# Substitutions in a minibinder against a Streptomyces N-acetyltransferase

Target, an N-acetyltransferase from Streptomyces: MATDTGASRRLDQRFRVAEDGWGIAAAYTHARPASHHPDLRVPPGTACRYLLMLGIAARYRKQGGKFADEVLLDALYDMLEREPNHESVAVFARVDRHNLPSQKMLRRIGFQQVIPGTPERRLGWWLLTVDR

Starting minibinder, 93 residues: VIVEVEKSRVRKMETDKGKKWLRFYELRISDDGDEEESFDNGPNISYLGFSDPMEAFMAIMENPEIQKEIREIIKEYRKKRKKKKKKGDDDEE

Folding the sequences together gives this model.
């Protein structure tokens, strides 16, 4: 068995930033995992991508979440564009159990929590399958 | 860290202050031209082996020196795109 740090390698990672007149307004990054997570199931024929990070500038935070939702929708669109040979993409995200705003955003868009966060493992897993 | 703009798109997005036009740019981030960087349909994040993806993301969103560099690169991309648009618009005369 290979002895590494236990971190899985990421493939086809994409970074996007959004700019308005004041500077960087948002950014996100996503990638394919190099190996399966043992506790996550992806149906045959479905691509798998991780939404690794998504953020918005402070000037857009705490304002009802409209901009964050639009940025997340753009990220989902971008993930579909990166998997043209699949009918759908299973999008996974990890969110700290205490990060309620991010959890609310994910739930508004349609993500479901598939592995809850715990005091021992604070990051829960969220899933949305996006169909073309 | 080398940042190159590969693509852009313009989107009209809802914000809490109304609709705004935003430009989304795809960035390529590389470590000083390390040729070990590979692209499988896009930038290879593994060249950020100096930092994990969270460190790269935090720099993009919070480090003013990195943001300044990114904005300068975006300016150059927009200049090139403006020149290309002007060439296409020369047929209007």
């Amino acid at each position: 068995m290979a002895t590494d740090t236990g971190a899985s390698r990421r493939l086809d990672q994409r970074f996007r930033v959004a700019e308005d007149g004041w500077g960087i307004a948002a950014a996100y990054t996503h990638a394919r995992p190099a190996s399966h997570h043992p506790d996550l199931r992806v149906p045959p024929g479905t691509a798998c991508r991780y939404l690794l990070m998504l953020g918005i500038a402070a000037r857009y935070r705490k304002q009802g979440g409209k901009f964050a939702d639009e940025v997340l929708l753009d990220a989902l669109y971008d993930m579909l564009e990166r998997e043209p040979n699949h009918e759908s993409v299973a999008v996974f995200a990890r969110v700290d159990r205490h990060n309620l705003p991010s959890q609310k955003m994910l739930r508004r868009i349609g993500f479901q929590q598939v592995i809850p966060g715990t005091p021992e493992r604070r990051l829960g897993w969220w899933l949305l399958t996006v169909d073309r | 860290v080398i940042v190159e703009v590969e693509k852009s798109r313009v989107r009209k997005m809802e914000t809490d202050k109304g609709k705004k036009w935003l430009r989304f740019y795809e960035l390529r981030i590389s470590d000083d031209g390390d040729e070990e960087e590979s692209f499988d349909n896009g930038p290879n994040i593994s060249y950020l082996g100096f930092s994990d993806p969270m460190e790269a993301f935090m720099a993009i969103m919070e480090n003013p020196e990195i943001q300044k560099e990114i904005r300068e690169i975006i300016k150059e991309y927009r200049k090139k795109r403006k020149k290309k648009k002007k060439k296409g618009d020369d047929d209007e005369e």

The site centered on the target strand running from Arg14 to Asp20, which paired with the binder's second strand. On one side, the binder's first strand and a loop met the target helix carrying Lys66, Phe67, Glu70 and Asp74. On the other, the binder's two helices covered target strand residues including Ile24, Ala27 and Met53.

All structures and changes in binding described here were computed, not measured. Each variant was compared with its parent, the best design up to that point.

## Aspartate in place of Lys7, glutamine in place of Ile74

Lys7, on the binder's first strand, grazed target Arg16, while Ile74, on its second helix, grazed target Glu19 and Ile24. Basically, the pair pushed predicted binding downward and was dropped. The variant had no reliable pose, so contacts could not explain the loss.

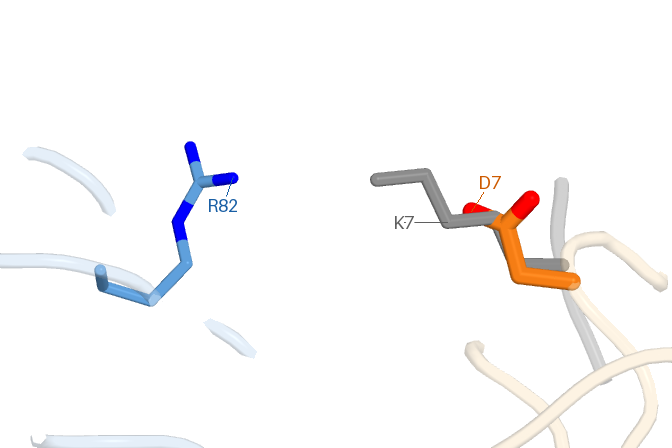
Aspartate in place of Lys7, near target Arg82, with the old side chain gray, the new one orange and target residues blue. These views use one predicted model apiece and draw its polar contacts as dashes; the text follows the consensus of the predictions, so the two can differ.

## Phenylalanine in place of Met13

Met13, on the binder's first strand, rested on target Phe67, Glu70 and Val71. Compared with the parent, phenylalanine was predicted to preserve affinity, and methionine stayed. The ring reached the same residues, but the pose shifted and binder Thr15 and Arg23 lost contacts. The patch apparently accepted a larger hydrophobe without rewarding it.

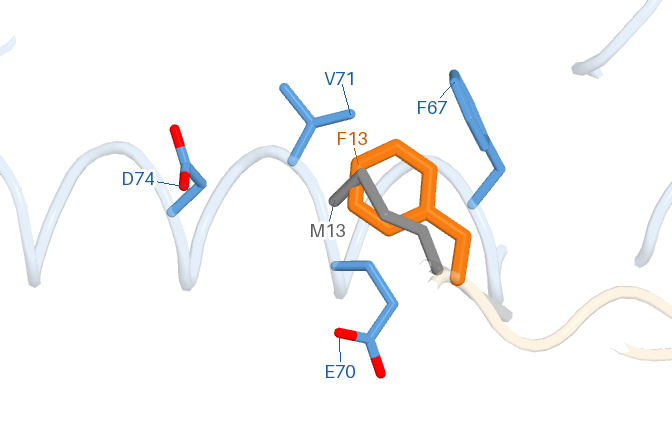
Phenylalanine in place of Met13, with target Phe67, Glu70, Val71 and Asp74.

## Glutamate in place of Asp16

Asp16, in a binder loop, leaned on target Gln63. All told, the glutamate variant was predicted to bind more strongly, and it became the parent. Glu16 also reached target Gly64 and Lys66. Its extra methylene probably brought the acid closer to the start of the target helix, where exposed backbone amides and a lysine suit negative charge.

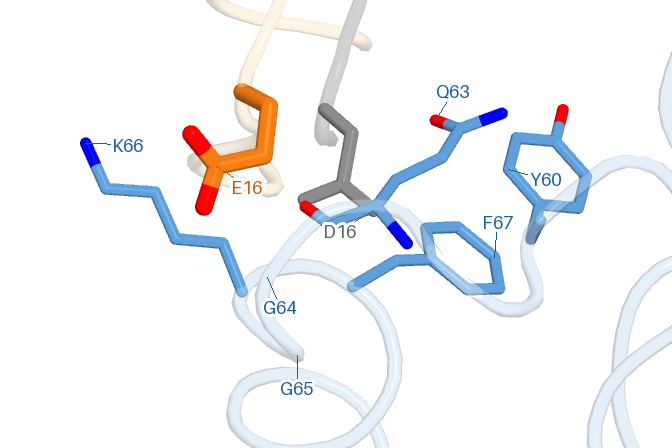
Glutamate in place of Asp16, with target Tyr60 and Gln63 through Phe67.

## Phenylalanine in place of Tyr25

Tyr25, on the binder's second strand, was hydrogen-bonded backbone to backbone with target Val17. After the substitution, predicted affinity was lower, and tyrosine stayed. No dependable pose emerged. Only a hydroxyl had been removed, which suggested that it mattered, although the parent's backbone contact did not explain why.

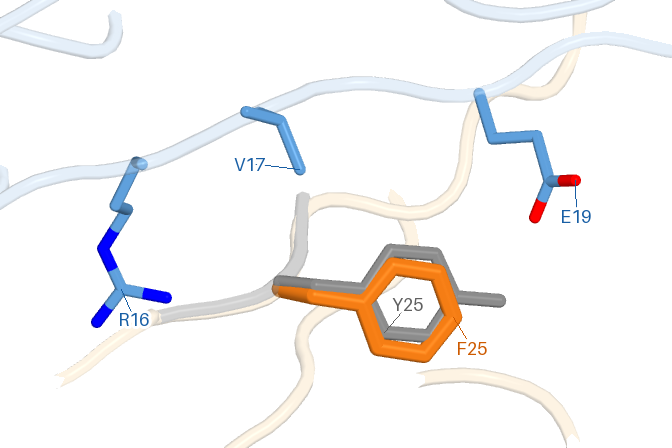
Phenylalanine in place of Tyr25, with target Arg16, Val17 and Glu19.

## Aspartate in place of Glu14, threonine in place of Glu26

On the binder's first strand, Glu14 lay against target Glu70; on its second, Glu26 formed salt bridges with target Arg14 and Arg16. Basically, the pair left predicted binding where it was, and the parent stood. Asp14 sat near the like charge of Glu70, while Thr26 hydrogen-bonded to Arg16, perhaps compensating for the lost salt bridges.

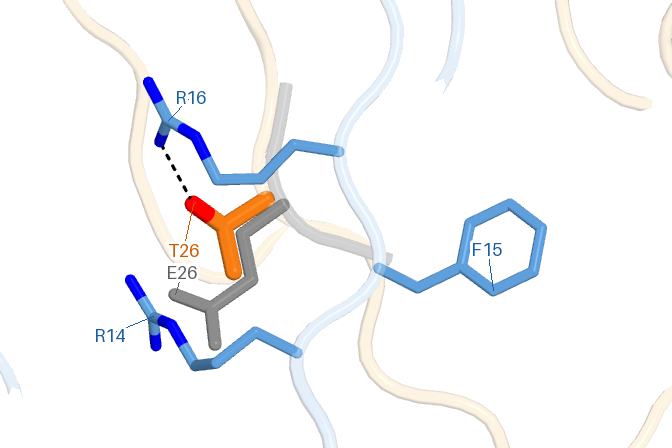
Threonine in place of Glu26, with target Arg14, Phe15 and Arg16.

## Isoleucine in place of Met13, aspartate in place of Glu16

Binder Met13 covered target Phe67, Glu70 and Val71, and binder Glu16 touched target Gln63, Gly64 and Lys66. Relative to the parent, this pair was predicted to reduce affinity, so it was discarded. Ile13 missed Val71, and Asp16 retained only Gln63. Shorter reach plausibly hurt, in keeping with the earlier gain from glutamate, though isoleucine's share was unknown.

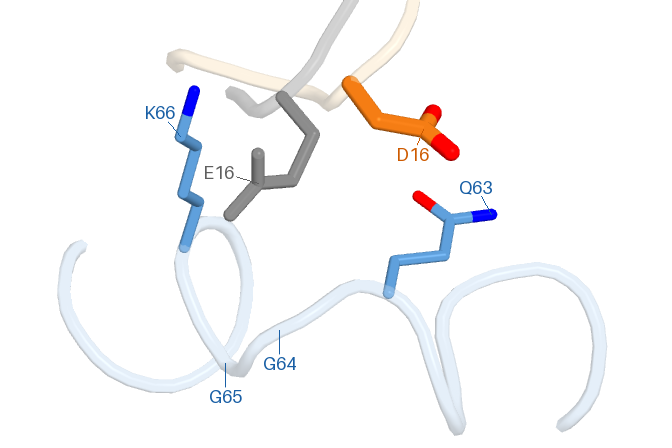
Aspartate in place of Glu16, with target Gln63 through Lys66.

## Phenylalanine in place of Pro53

Pro53, in the binder's first helix, only brushed target Met53. All told, the phenylalanine variant was predicted to bind about as well, and was not kept. The ring settled against target Gln13, Phe15, Thr29 and Leu52, but binder Tyr47 lost its hold on Gln13 and Phe15. One set of contacts seemed to have replaced another.

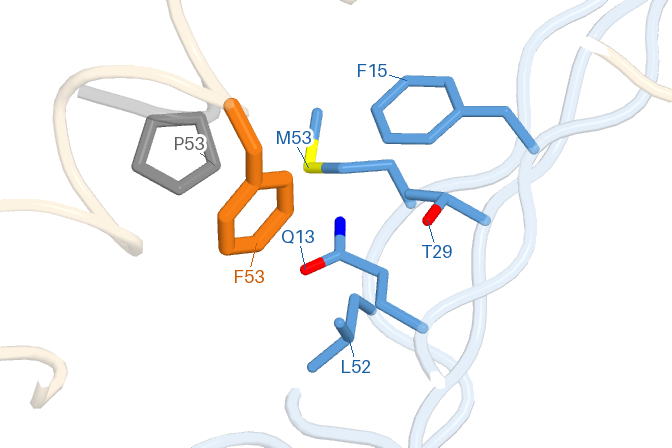
Phenylalanine in place of Pro53, with target Gln13, Phe15, Thr29, Leu52 and Met53.

## Lysine in place of Arg23, glutamine in place of Glu26

On the binder's second strand, Arg23 skimmed target Val17, Ala18 and Glu19, while Glu26 paired with target Arg14 and Arg16. After both substitutions, computed affinity was lower, and neither was retained. The pose was uncertain. Neutralizing Glu26 may have contributed, but neutral threonine had been tolerated in another pairing, so charge alone was an incomplete explanation.

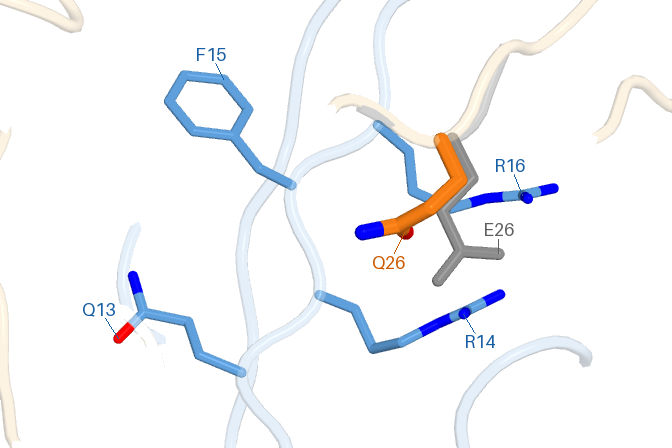
Glutamine in place of Glu26, with target Gln13 through Arg16.

## Tyrosine in place of Thr15

In the parent, binder loop residue Thr15 lightly touched target Lys66 and Phe67. Basically, tyrosine made little difference to predicted binding, and threonine stayed. Tyr15 spread across target Tyr60, Gln63, Lys66 and Phe67, but binder Met13, Glu14 and Glu16 each gave up contact, probably offsetting the gain.

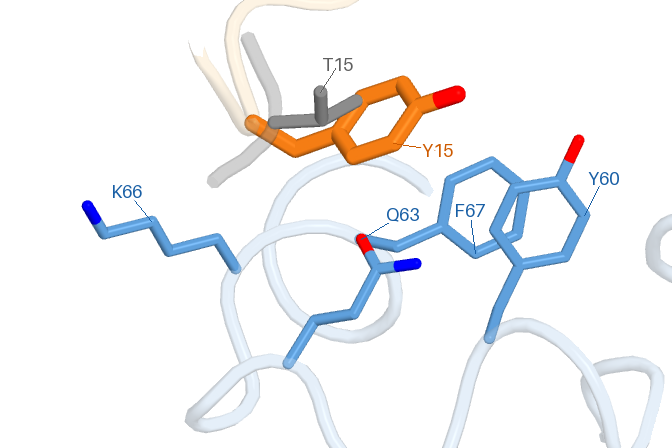
Tyrosine in place of Thr15, with target Tyr60, Gln63, Lys66 and Phe67.

## Arginine in place of Glu26

Binder Glu26 still bridged target Arg14 and Arg16. Compared with the parent, arginine was predicted to reduce affinity and was set aside. The variant could not be placed with confidence. Repulsion was the likely cause, since a positive side chain now occupied a position facing those arginines.

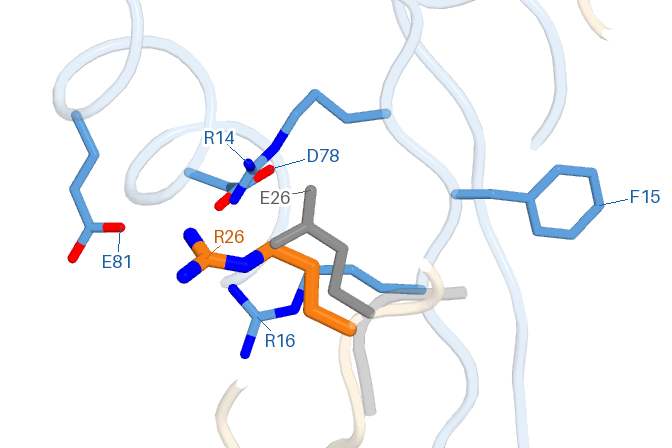
Arginine in place of Glu26, with target Arg14, Phe15, Arg16, Asp78 and Glu81.

## Tryptophan in place of Met54, leucine in place of Gln67

Met54, in the binder's first helix, rested on target Met53, and Gln67, in its second, on target Ile24. All told, this variant was predicted to bind more weakly, leaving the parent unchanged. No trustworthy pose was found. Tryptophan may have crowded the target sheet, but its effect could not be separated from leucine's.

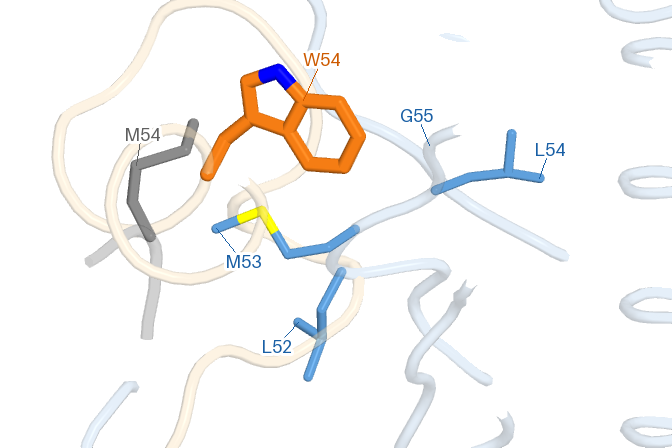
Tryptophan in place of Met54, with the variant laid onto the parent's pose beside target Leu52 through Gly55.

## Leucine in place of Phe24, tryptophan in place of Ile70

Phe24, on the binder's second strand, contacted target Ala18, Tyr28 and Asp74. Ile70, in its second helix, hardly reached target Val17 and Ile24. After these substitutions, predicted affinity was lower, and both were dropped. The pose moved, with Trp70 lying against Val17 and Ile24 but Leu24 keeping only Ala18. Losing the phenyl ring may have outweighed the new packing.

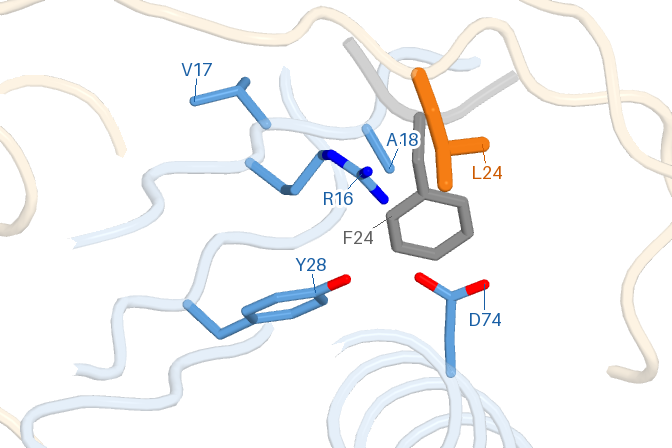
Leucine in place of Phe24, with target Arg16, Val17, Ala18, Tyr28 and Asp74.

## Leucine in place of Met13, glutamine in place of Leu22

Binder strand residues Met13 and Leu22 shared target Phe67, with Met13 also touching Glu70 and Val71, and Leu22 touching Asp20. Basically, the pair drove predicted binding downward and was not adopted. Without a credible pose, weakened hydrophobic cover over Phe67 remained only a possible explanation.

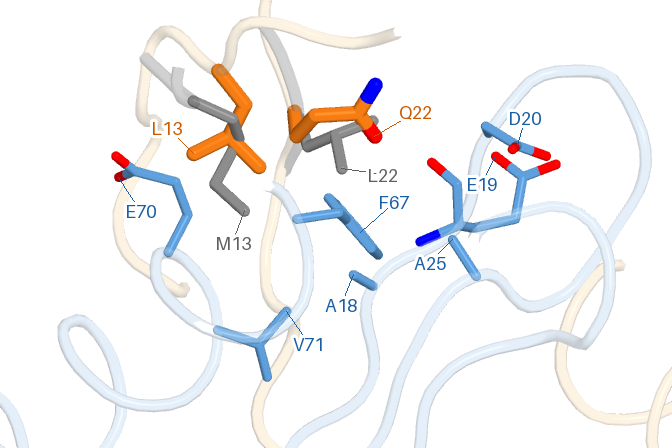
Leucine in place of Met13 and glutamine in place of Leu22, with target residues including Asp20, Phe67, Glu70 and Val71.

## Aspartate in place of Glu26, alanine in place of Phe57

Binder Glu26 paired with target Arg14 and Arg16. Phe57, in the binder's first helix, lay across target Phe15, Ala27, Met53, Leu54 and Gly55. Compared with the parent, the combination was predicted to enhance affinity, and it became the new parent.

Asp26 kept the salt bridges, while Ala57 touched only Met53. The pose shifted, bringing binder Glu14, Thr15 and Leu22 against target Lys66, Tyr60 and Glu19, respectively. Smaller side chains may have let the binder seat better, though neither substitution was tested alone.

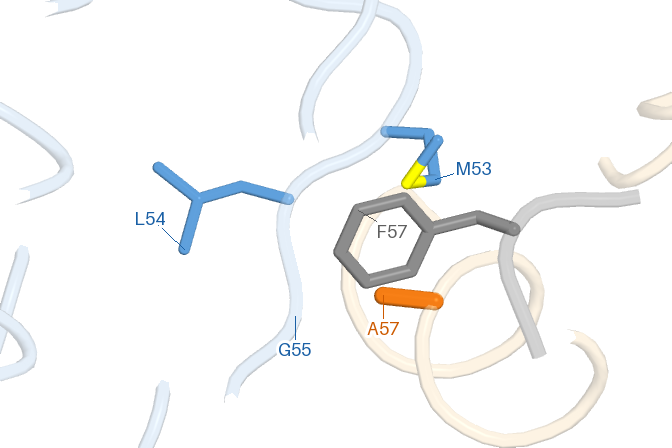
Alanine in place of Phe57, with the old binder laid onto the new pose beside target Met53, Leu54 and Gly55.

## Phenylalanine in place of Ile74, lysine in place of Glu76

In the binder's second helix, Ile74 now lay against target Glu19, while Glu76 had no lasting target contact. All told, this variant was predicted to bind far more strongly, and both substitutions were carried forward.

Phe74 packed against target Val17 and Ile24, and Lys76 also lacked steady contact. The pose shifted again, setting binder Met54 on target Thr29 and Leu52, and Ala57 on target Phe15. Aromatic cover for the hydrophobic patch offered a plausible reason, but an indirect contribution from lysine could not be excluded.

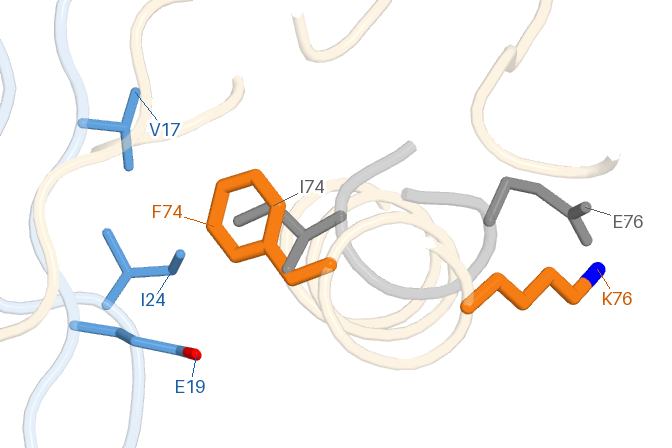
Phenylalanine in place of Ile74 and lysine in place of Glu76, with target Val17, Glu19 and Ile24.

## Lysine in place of Glu14, threonine in place of Trp21

Binder Glu14 now touched target Glu70 and formed a salt bridge with target Lys66. Trp21, on the binder's second strand, grazed target Asp20. After the substitutions, predicted affinity was lower, and the parent was retained. Lys14 still touched both helix residues but lost the salt bridge, while Thr21 only skimmed target Glu19 and Asp20. Either the charge reversal or the loss of tryptophan could have been responsible.

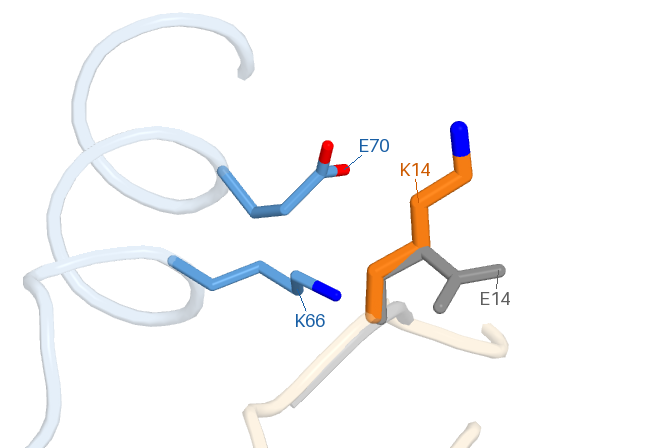
Lysine in place of Glu14, with target Lys66 and Glu70.

## The resulting design

The best design carried Glu16, Asp26, Ala57, Phe74 and Lys76. It was predicted to bind far better than the starting design, with a confidently modelled interface.

Final sequence: VIVEVEKSRVRKMETEKGKKWLRFYDLRISDDGDEEESFDNGPNISYLGFSDPMEAAMAIMENPEIQKEIREIFKKYRKKRKKKKKKGDDDEE

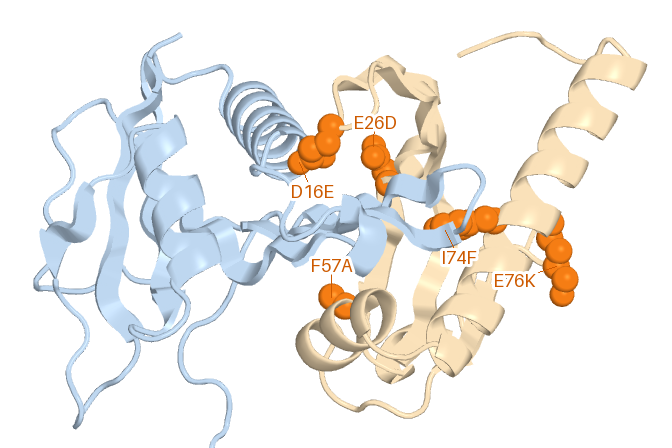
The final complex, with the target pale blue, the binder pale orange and side chains that differ from the start as orange spheres.

## What the predictions favored at this site

The modelled interface rested on backbone pairing of binder Arg23, Tyr25 and Leu27 with target Glu19, Val17 and Phe15. Tyrosine was preferred to phenylalanine at binder position 25, and it hydrogen-bonded to Glu19 in the final model.

The predictions favored acids at binder positions 16 and 26: glutamate long enough to hydrogen-bond to the backbone of target Gly65 through Phe67, and aspartate facing target Arg14 and Arg16. Binder Glu14 paired with target Lys66, Arg9 and Arg11 with target Asp74, and Arg71 and Arg78 with target Glu19.

Hydrophobic cover came from binder Met13 and Leu22 over target Phe67, Phe24 over target Ala18, and Met54 and Met61 over the target sheet. The best design also had a small residue at binder position 57 and an aromatic at 74, over target Val17 and Ile24, though each arrived with a second substitution.

The predictions argued most directly against arginine at binder position 26, aspartate at 16 and removal of the Tyr25 hydroxyl. Paired variants also cautioned against lysine at 14, leucine at 24 and glutamine at 22. Aromatics at 13, 15 or 53 brought no predicted gain, apparently because their packing cost contacts elsewhere.